The target is a NUDIX hydrolase from Bacillaceae.

Target sequence: MKPSLVDINSKIHGRDAGVLGNERFFKFAVLLPLIEKNDELHVLFEVRAHTLRRQPGEVCFPGGKVDRQDNSPMDAAIRETCEELGVLENEVSITGELDFLVTSFQSIVYPFVGNIKAGTELSSNPDEVEEVFTVPLSHFIHHPPERHDIRVHVKPDESFPFHLIPNGEEYNWSSSAMPEFFYYYKDYVIWGMTARILYHFIHLIQE

Starting minibinder: HIEEIKAEIISVKEEIELERERLVEIPAMLDNPDLGMTPGEKQLMNFMYDAIEKALENHLAEYEELKAELAEAIAAAQ

Folding the sequences together gives this model.
């Protein structure tokens, strides 16, 4: 069968481009919550309930999966925050978006920065949240994270067709370093995705 | 009205199917030593697993509610 330009135009013309494979990605949203406390801004964190099967006791931001009923990832971030912290929608306002995290596991995480209205009473769900704590934003500005690099090497599968590539198995396979950031406050350790988002936010606000 | 409920049932069933599939895939990847995931990537995979599991529980409940709603709508139309 020989395709025509008319057929191609009917498929390509006028489409909106996106991230390749994006329609098959699972989408998640998180909120970096700011709250005024003692005349200064704090960042609010959750400690995951110790009864959870995965990541018990880890420090995280509120968030979850973008549902088919959400109008946007922003709506998902608000909905999940309200559910997890027991706050009303009118007590949460979105300041803006942070850069998206695109993973190699067919997923995108949409991080947002938001503000929880001063004086809001939190009523966290004990099945999901062990505790909530806050850290002065100034703490993160004055105490940079520890950085530890993870070396990542490319290792082709044994069935990889080396004979189709110039120099075969001697081909110079690239490697890279992936940073892991660790923030400390009192006895809390903030790392992984949470620290990666926090690091991005702290650098954005400092220009 | 009946057709709208049927469309929603189809939609939520498709979501359930995708969620169940991913909930099998994520543990398989976490347990596979050949994938070479960093500690941060494993943390992210576990976050995704928990978020999908919560969504699936909600969608299963929604599916049951939609089935009951459909039955009522069919009875009312007869």
């Amino acid at each position: 069968m020989k395709p025509s330009l008319v057929d191609i135009n009917s498929k390509i013309h006028g489409r909106d481009a996106g991230v390749l494979g994006n329609e098959r990605f699972f989408k998640f949203a998180v909120l970096l919550p700011l709250i005024e406390k003692n005349d200064e801004l704090h960042v609010l964190f959750e400690v995951r309930a110790h009864t959870l099967r995965r990541q018990p006791g880890e420090v995280c931001f509120p968030g979850g999966k973008v549902d088919r009923q959400d109008n946007s990832p922003m709506d998902a971030a608000i909905r999940e925050t309200c559910e997890e912290l027991g706050v009303l929608e009118n007590e949460v306002s979105i300041t803006g978006e942070l850069d998206f995290l695109v993973t190699s596991f067919q997923s995108i995480v949409y991080p947002f920065v938001g503000n929880i209205k001063a004086g809001t009473e939190l009523s966290s769900n004990p099945d999901e949240v062990e505790e909530v704590f806050t850290v002065p934003l100034s703490h993160f500005i004055h105490h940079p994270p520890e950085r530890h690099d993870i070396r990542v090497h490319v290792k082709p599968d044994e069935s990889f067709p080396f004979h189709l590539i110039p120099n075969g198995e001697e081909y110079n396979w690239s490697s890279s370093a992936m940073p892991e950031f660790f923030y400390y406050y009192k006895d809390y350790v903030i790392w992984g995705m949470t620290a990666r988002i926090l690091y991005h936010f702290i650098h954005l606000i400092q220009e | 009205h009946i057709e709208e409920i049927k469309a929603e049932i189809i939609s939520v069933k498709e979501e359930i199917e995708l969620e169940r599939e991913r909930l099998v895939e994520i543990p398989a990847m976490l347990d596979n030593p050949d994938l070479g995931m960093t500690p941060g990537e494993k943390q992210l995979m576990n976050f995704m697993y928990d978020a999908i599991e919560k969504a699936l529980e909600n969608h299963l409940a929604e599916y049951e509610e939609l089935k009951a709603e459909l039955a009522e709508a069919i009875a009312a139309a007869q």

All structures and binding effects described here are computed, and none has been tested experimentally.

Problem: The binder's Met48 and Ala51 touch target Phe28, and Ala51 also meets target Gly64 and Lys65. What do Met48→Gln and Ala51→Ser do?

Solution: Predicted binding is essentially unchanged, so the starting design remains the baseline. Both residues keep these contacts, and Gln48 hydrogen-bonds to target Ser107. Their similar sizes may make the added polarity tolerable.

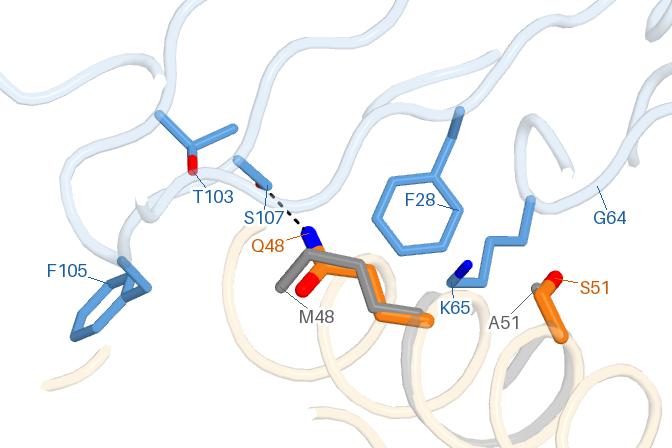
Ala51→Ser and Met48→Gln by target Phe28 and Ser107, with old side chains gray, new ones orange and target residues blue. Throughout, dashed lines are the polar contacts of just the one model drawn; the text counts only contacts that most of the models share.

Problem: What about Glu19→Leu, Pro39→Asn, Gly40→Arg and Met48→Leu? The old residues respectively contact target Phe26 and Lys65, Ile150 and Trp191, Glu180, and Phe28.

Solution: This candidate is predicted to weaken binding greatly. Leu19 loses the Lys65 salt bridge, Asn39 makes little contact, and Arg40 approaches target Arg196. Lost attraction and charge repulsion probably combine.

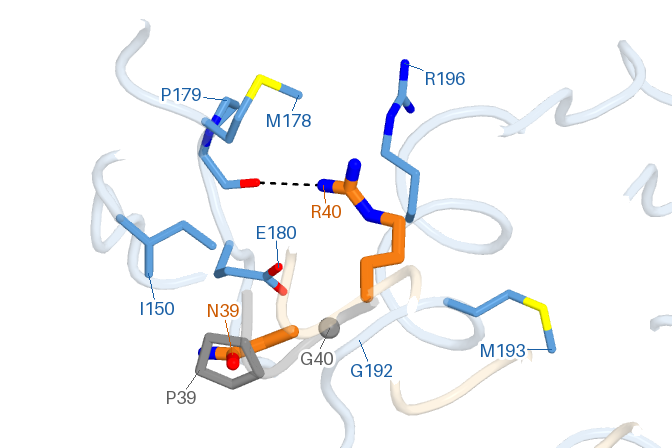
Gly40→Arg and Pro39→Asn near target Ile150, Glu180 and Arg196.

Problem: Binder Leu44 touches target Thr103 and Met193, Ala51 and Ile52 share target Phe28, and Glu62 pairs with target Arg68. How do Leu44→Tyr, Ala51→Tyr, Ile52→Trp and Glu62→Trp fare?

Solution: They are predicted to impair binding. Tyr44 hydrogen-bonds to target Thr194, but Trp52 leaves Phe28 and Trp62 loses the salt bridge. So many large rings may fit poorly together.

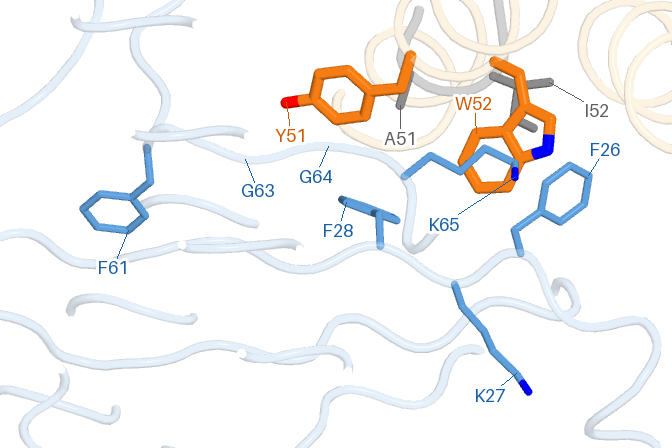
Ala51→Tyr and Ile52→Trp beside target Phe26, Phe28 and Lys65.

Problem: Binder Leu18 rests on target Phe26, and Gly40's backbone hydrogen-bonds to target Glu180. What follows from Leu18→Lys and Gly40→Tyr?

Solution: Predicted binding holds about level, and the baseline stays. Both contacts survive, and Tyr40 lies against target Met193 and Arg196. Position 40 apparently accepts bulk, so any trouble from the earlier arginine more likely involves charge.

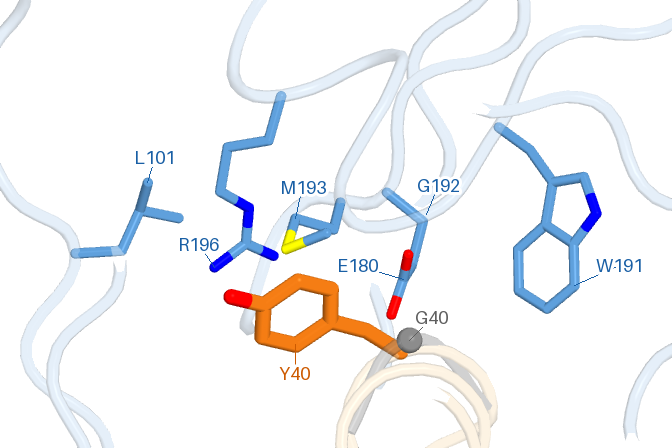
Gly40→Tyr with target Glu180, Met193 and Arg196.

Problem: Binder Gln43 hydrogen-bonds to target Glu58, Ser11 grazes target Arg68, and His1 and Asn58 lack lasting partners. What do His1→Asn, Ser11→Ala, Gln43→Arg and Asn58→Arg bring?

Solution: Together they are predicted to strengthen binding, and all four enter the baseline. Arg43 forms a salt bridge with target Glu58 and hydrogen-bonds to the target backbone at Val59 and Trp191. Binder Arg58 pairs with target Asp67, despite target Arg79 nearby. These charge pairs plausibly explain the gain, though neither is isolated.

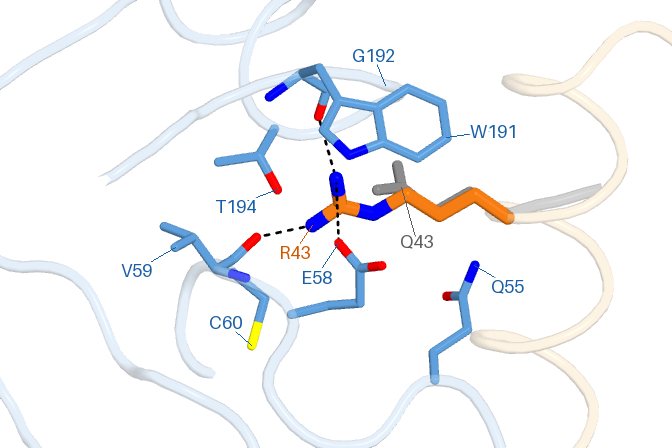
Gln43→Arg among target Glu58, Val59 and Trp191.

Problem: Binder Met48 now touches target Phe28 and Phe105, while His59 hydrogen-bonds to target Asp67. What happens with Met48→Tyr and His59→Asp?

Solution: Binding is predicted to weaken sharply. Tyr48 trades Phe105 for target Ser107 and Val109, and Asp59 has no stable partner, perhaps because Asp67 repels it.

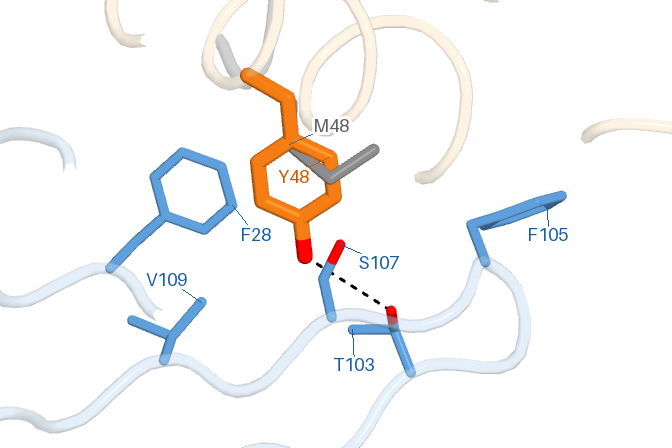
Met48→Tyr near target Phe28, Phe105 and Ser107.

Problem: Binder Met29 and Met45 touch target Phe105, Tyr49 touches target Arg54, and Glu53 has no consistent contact. What of Met29→Arg, Met45→Leu, Tyr49→Arg and Glu53→Pro?

Solution: The set is predicted to impair binding severely. The binder cannot be placed reliably, so its contacts are unknown. Proline may disrupt the second helix, since it cannot donate a backbone hydrogen bond.

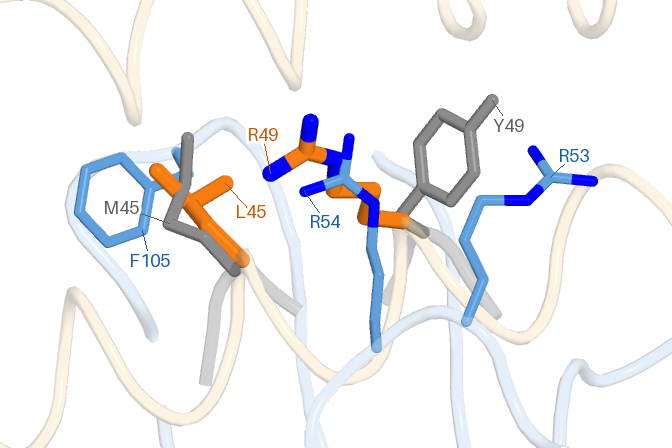
Tyr49→Arg and Met45→Leu overlaid on the baseline pose, by target Arg54 and Phe105.

Problem: Binder Glu19 and Glu62 pair with target Lys65 and Arg68, Pro27 skims target Arg54, and Leu44 meets target Thr103, Phe105 and Met193. How do Glu19→Leu, Pro27→Val, Leu44→His and Glu62→Asp compare?

Solution: These substitutions are predicted to weaken binding. Both salt bridges disappear and His44 retains only Met193, suggesting losses in both charge pairing and packing.

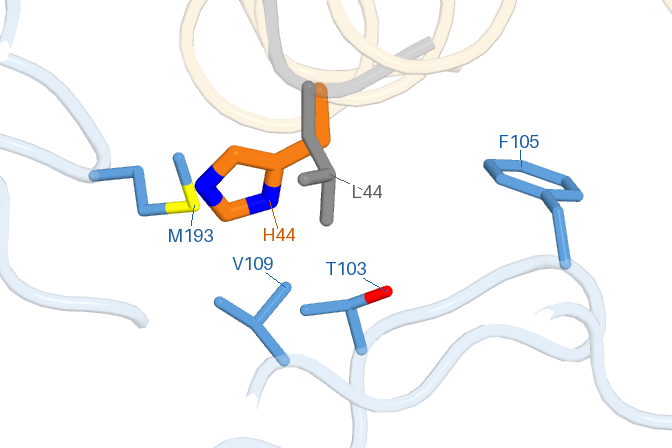
Leu44→His beside target Thr103, Phe105 and Met193.

Problem: Binder Arg58 and Glu62 form salt bridges with target Asp67 and Arg68. Where do Arg58→Met and Glu62→Arg lead?

Solution: The pair is predicted to impair binding greatly. Neither new residue holds a target contact. Methionine cannot replace the charge pair, and Arg68 may repel Arg62.

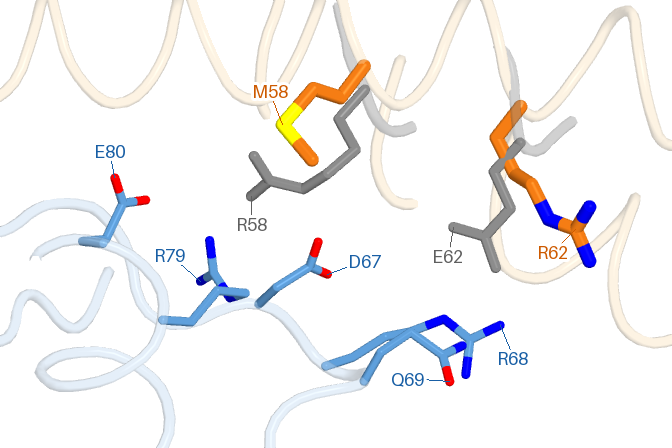
Arg58→Met and Glu62→Arg near target Asp67, Arg68 and Gln69.

Problem: Binder Asn46 contacts target Arg54 and Gln55, while Glu62 engages target Arg68 and Gln69. What results from Asn46→Tyr and Glu62→Tyr?

Solution: This candidate is predicted to improve binding and becomes the baseline. Tyr46 spreads across target His50, Leu52 and Arg53 and hydrogen-bonds to Gln55. Tyr62 gives up the salt bridge but leans on Gln69. Broader packing may outweigh that loss, though the tyrosines' contributions cannot be separated.

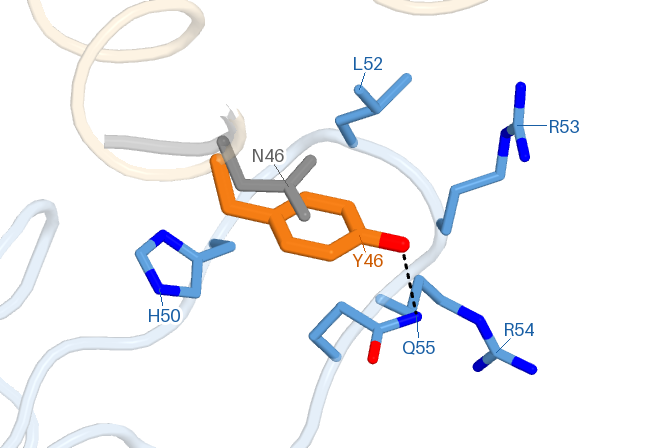
Asn46→Tyr with target His50, Leu52, Arg53 and Gln55.

Problem: Binder Leu18 now touches target Arg24 and Phe26, and Tyr62 touches target Gln69. What do Leu18→Asn and Tyr62→Ser change?

Solution: Binding is predicted to weaken. Asn18 only brushes Phe26 and Ser62 loses contact, probably because these small polar side chains offer little packing surface.

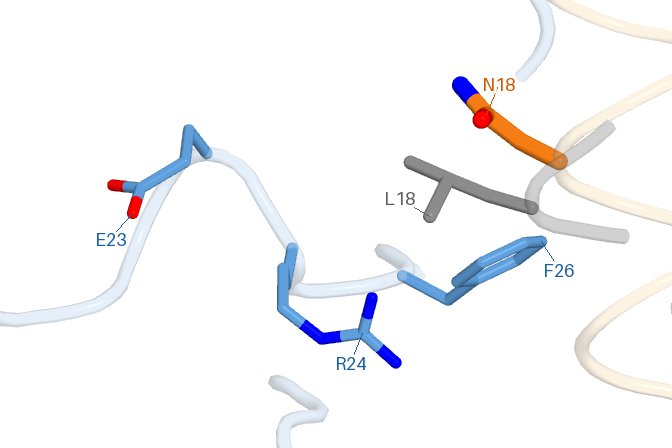
Leu18→Asn by target Arg24 and Phe26.

Problem: Binder Asp34 lacks a regular partner, Arg43 pairs with target Glu58, Leu44 touches target Thr103 and Met193, and Tyr49 touches target Leu52. What about Asp34→Gln, Arg43→Met, Leu44→His and Tyr49→Ala?

Solution: The combination is predicted to impair binding. Met43 loses the salt bridge, and Ala49 meets target Arg54 instead of Leu52. A hydrogen bond from His44 to target Ser107 apparently cannot compensate.

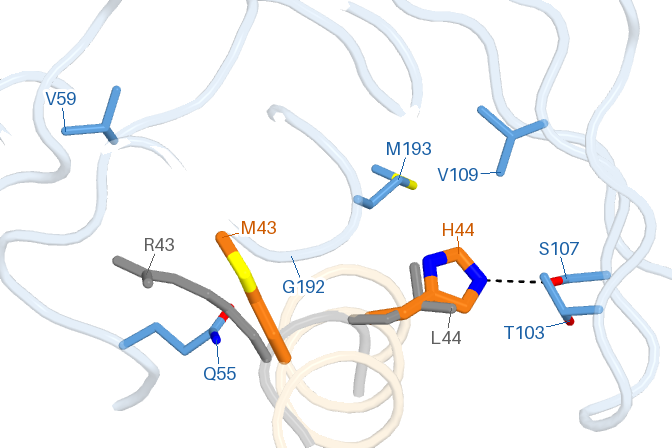
Arg43→Met and Leu44→His among target Gln55, Ser107 and Met193.

Problem: Binder Glu8 and Glu19 pair with target Arg68 and Lys65, Arg22 lies on target Phe26, and Phe47 meets target Phe28 and Met193. How do Glu8→Thr, Glu19→Leu, Arg22→Tyr and Phe47→Ser fare?

Solution: They are predicted to weaken binding substantially. Tyr22 keeps Phe26, but both salt bridges vanish and Ser47 merely grazes target Glu58. Losing the ring's hydrophobic packing probably adds to the cost.

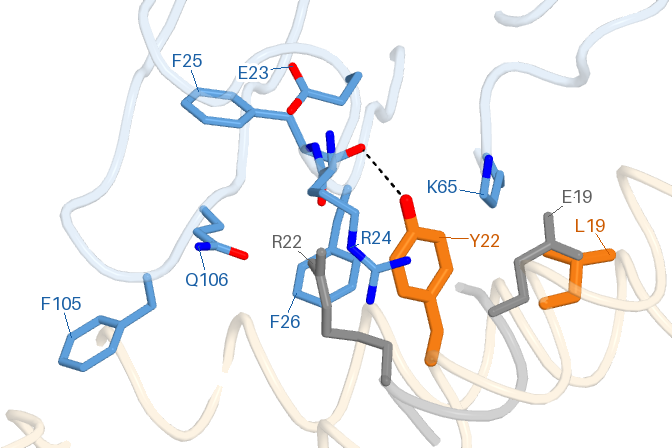
Arg22→Tyr and Glu19→Leu near target Arg24, Phe26 and Lys65.

Problem: Binder Glu19 and Arg22 share target Phe26, Met29 touches target Phe105, and Tyr62 touches target Gln69. What follows from Glu19→Ser, Arg22→Lys, Met29→Phe and Tyr62→Arg?

Solution: Predicted binding weakens steeply. Ser19 loses the salt bridge to target Lys65, Lys22 lacks the hydrogen bond to target Arg24's backbone, and Phe29 disengages. These losses probably accumulate, although Arg62 retains Gln69.

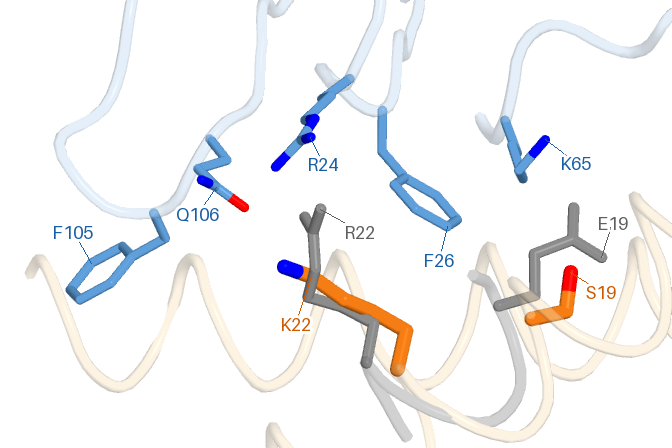
Arg22→Lys and Glu19→Ser beside target Arg24, Phe26 and Lys65.

Problem: Binder Ala11 and Glu15 touch target Arg68, Tyr46 covers the target loop around Leu52, and Arg58 pairs with target Asp67 and Glu80. What do Ala11→Glu, Glu15→Gln, Tyr46→His and Arg58→Tyr do?

Solution: This candidate is predicted to impair binding heavily. No dependable arrangement emerges, so contacts cannot explain the result. Removing the charges at binder positions 15 and 58 is one possible cause.

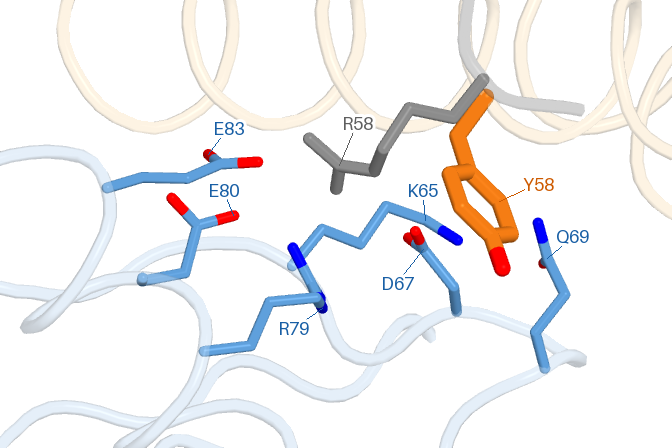
Arg58→Tyr superimposed on the baseline pose, near target Asp67 and Glu80.

Problem: Binder Glu8, Glu19 and Arg43 pair with target Arg68, Lys65 and Glu58, and Met48 spans target Phe28 and Phe105. What of Glu8→Gln, Glu19→Met, Arg43→Ile and Met48→His?

Solution: The substitutions are predicted to weaken binding. Met19 and Ile43 still fit against the target, and His48 hydrogen-bonds to target Ser107, but this seems insufficient to replace the salt bridges.

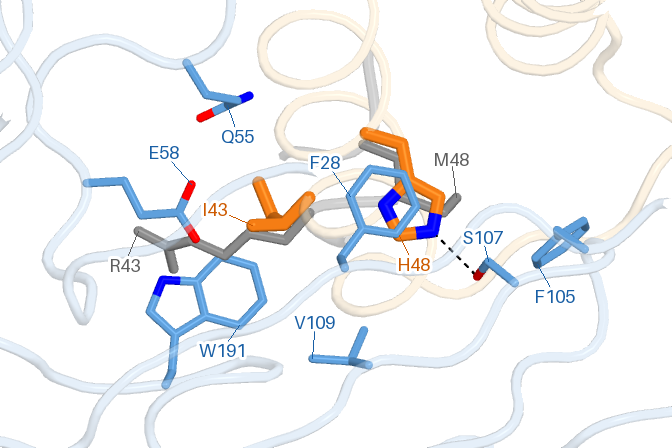
Arg43→Ile and Met48→His with target Phe28, Glu58, Ser107 and Trp191.

Problem: Binder Glu19, Arg22 and Ile52 surround target Phe26, while His59 contacts target Asp67, Arg68 and Gln69. How do Glu19→Ala, Arg22→Asn, Ile52→Leu and His59→Arg compare?

Solution: Together they are predicted to impair binding severely. Ala19 loses contact, Leu52 leaves target Phe28, and Arg59 sits near Arg68. Repulsion there may compound the lost packing.

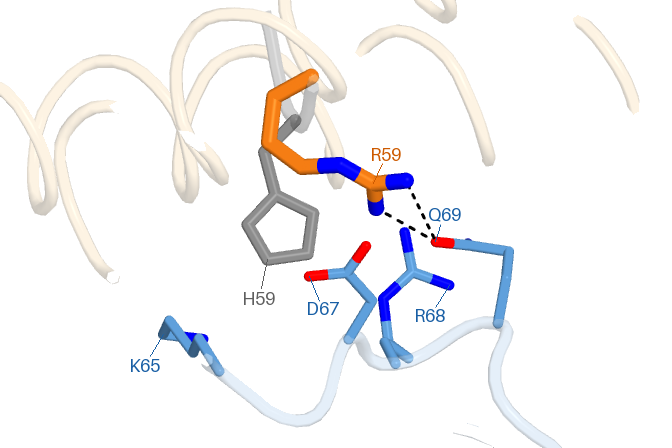
His59→Arg beside target Asp67, Arg68 and Gln69.

The best design is the tenth candidate, carrying His1→Asn, Ser11→Ala, Gln43→Arg, Asn46→Tyr, Asn58→Arg and Glu62→Tyr. It is predicted to bind far more strongly than the start, with a confidently modeled interface.

Final sequence: NIEEIKAEIIAVKEEIELERERLVEIPAMLDNPDLGMTPGEKRLMYFMYDAIEKALERHLAYYEELKAELAEAIAAAQ

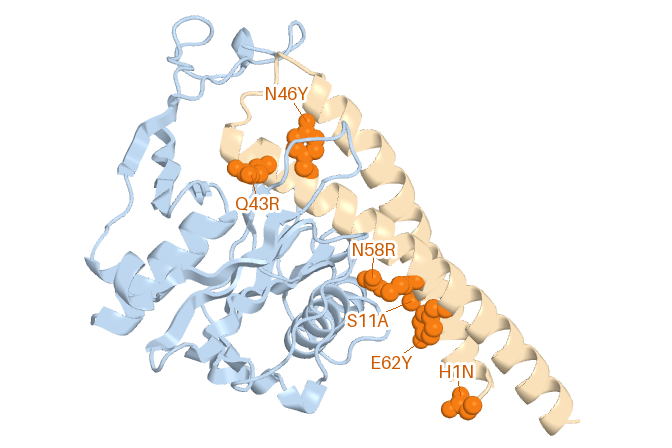
The final complex, with the target pale blue, the binder pale orange and substituted side chains as orange spheres.

For this target, the predictions favor a hydrophobic center bordered by matched charges. Binder Leu44, Phe47, Met48 and Ile52 cover the patch formed by target Phe26, Phe28, Phe105 and Met193. Arginines at binder positions 43 and 58 meet target Glu58 and Asp67, while glutamates at 15 and 19 meet target Lys65. Binder Lys54 sits in an acidic cluster, though no candidate varies it. Tyrosines at binder positions 46 and 62 and histidine at 59 suit the target's loops.

The predictions disfavor stripping away those salt bridges, shrinking side chains that pack, crowding the center with large rings, adding like charges beside target Asp67, Arg68 or Arg196, and putting proline mid-helix. Because every candidate combines substitutions, each single-position preference remains an inference.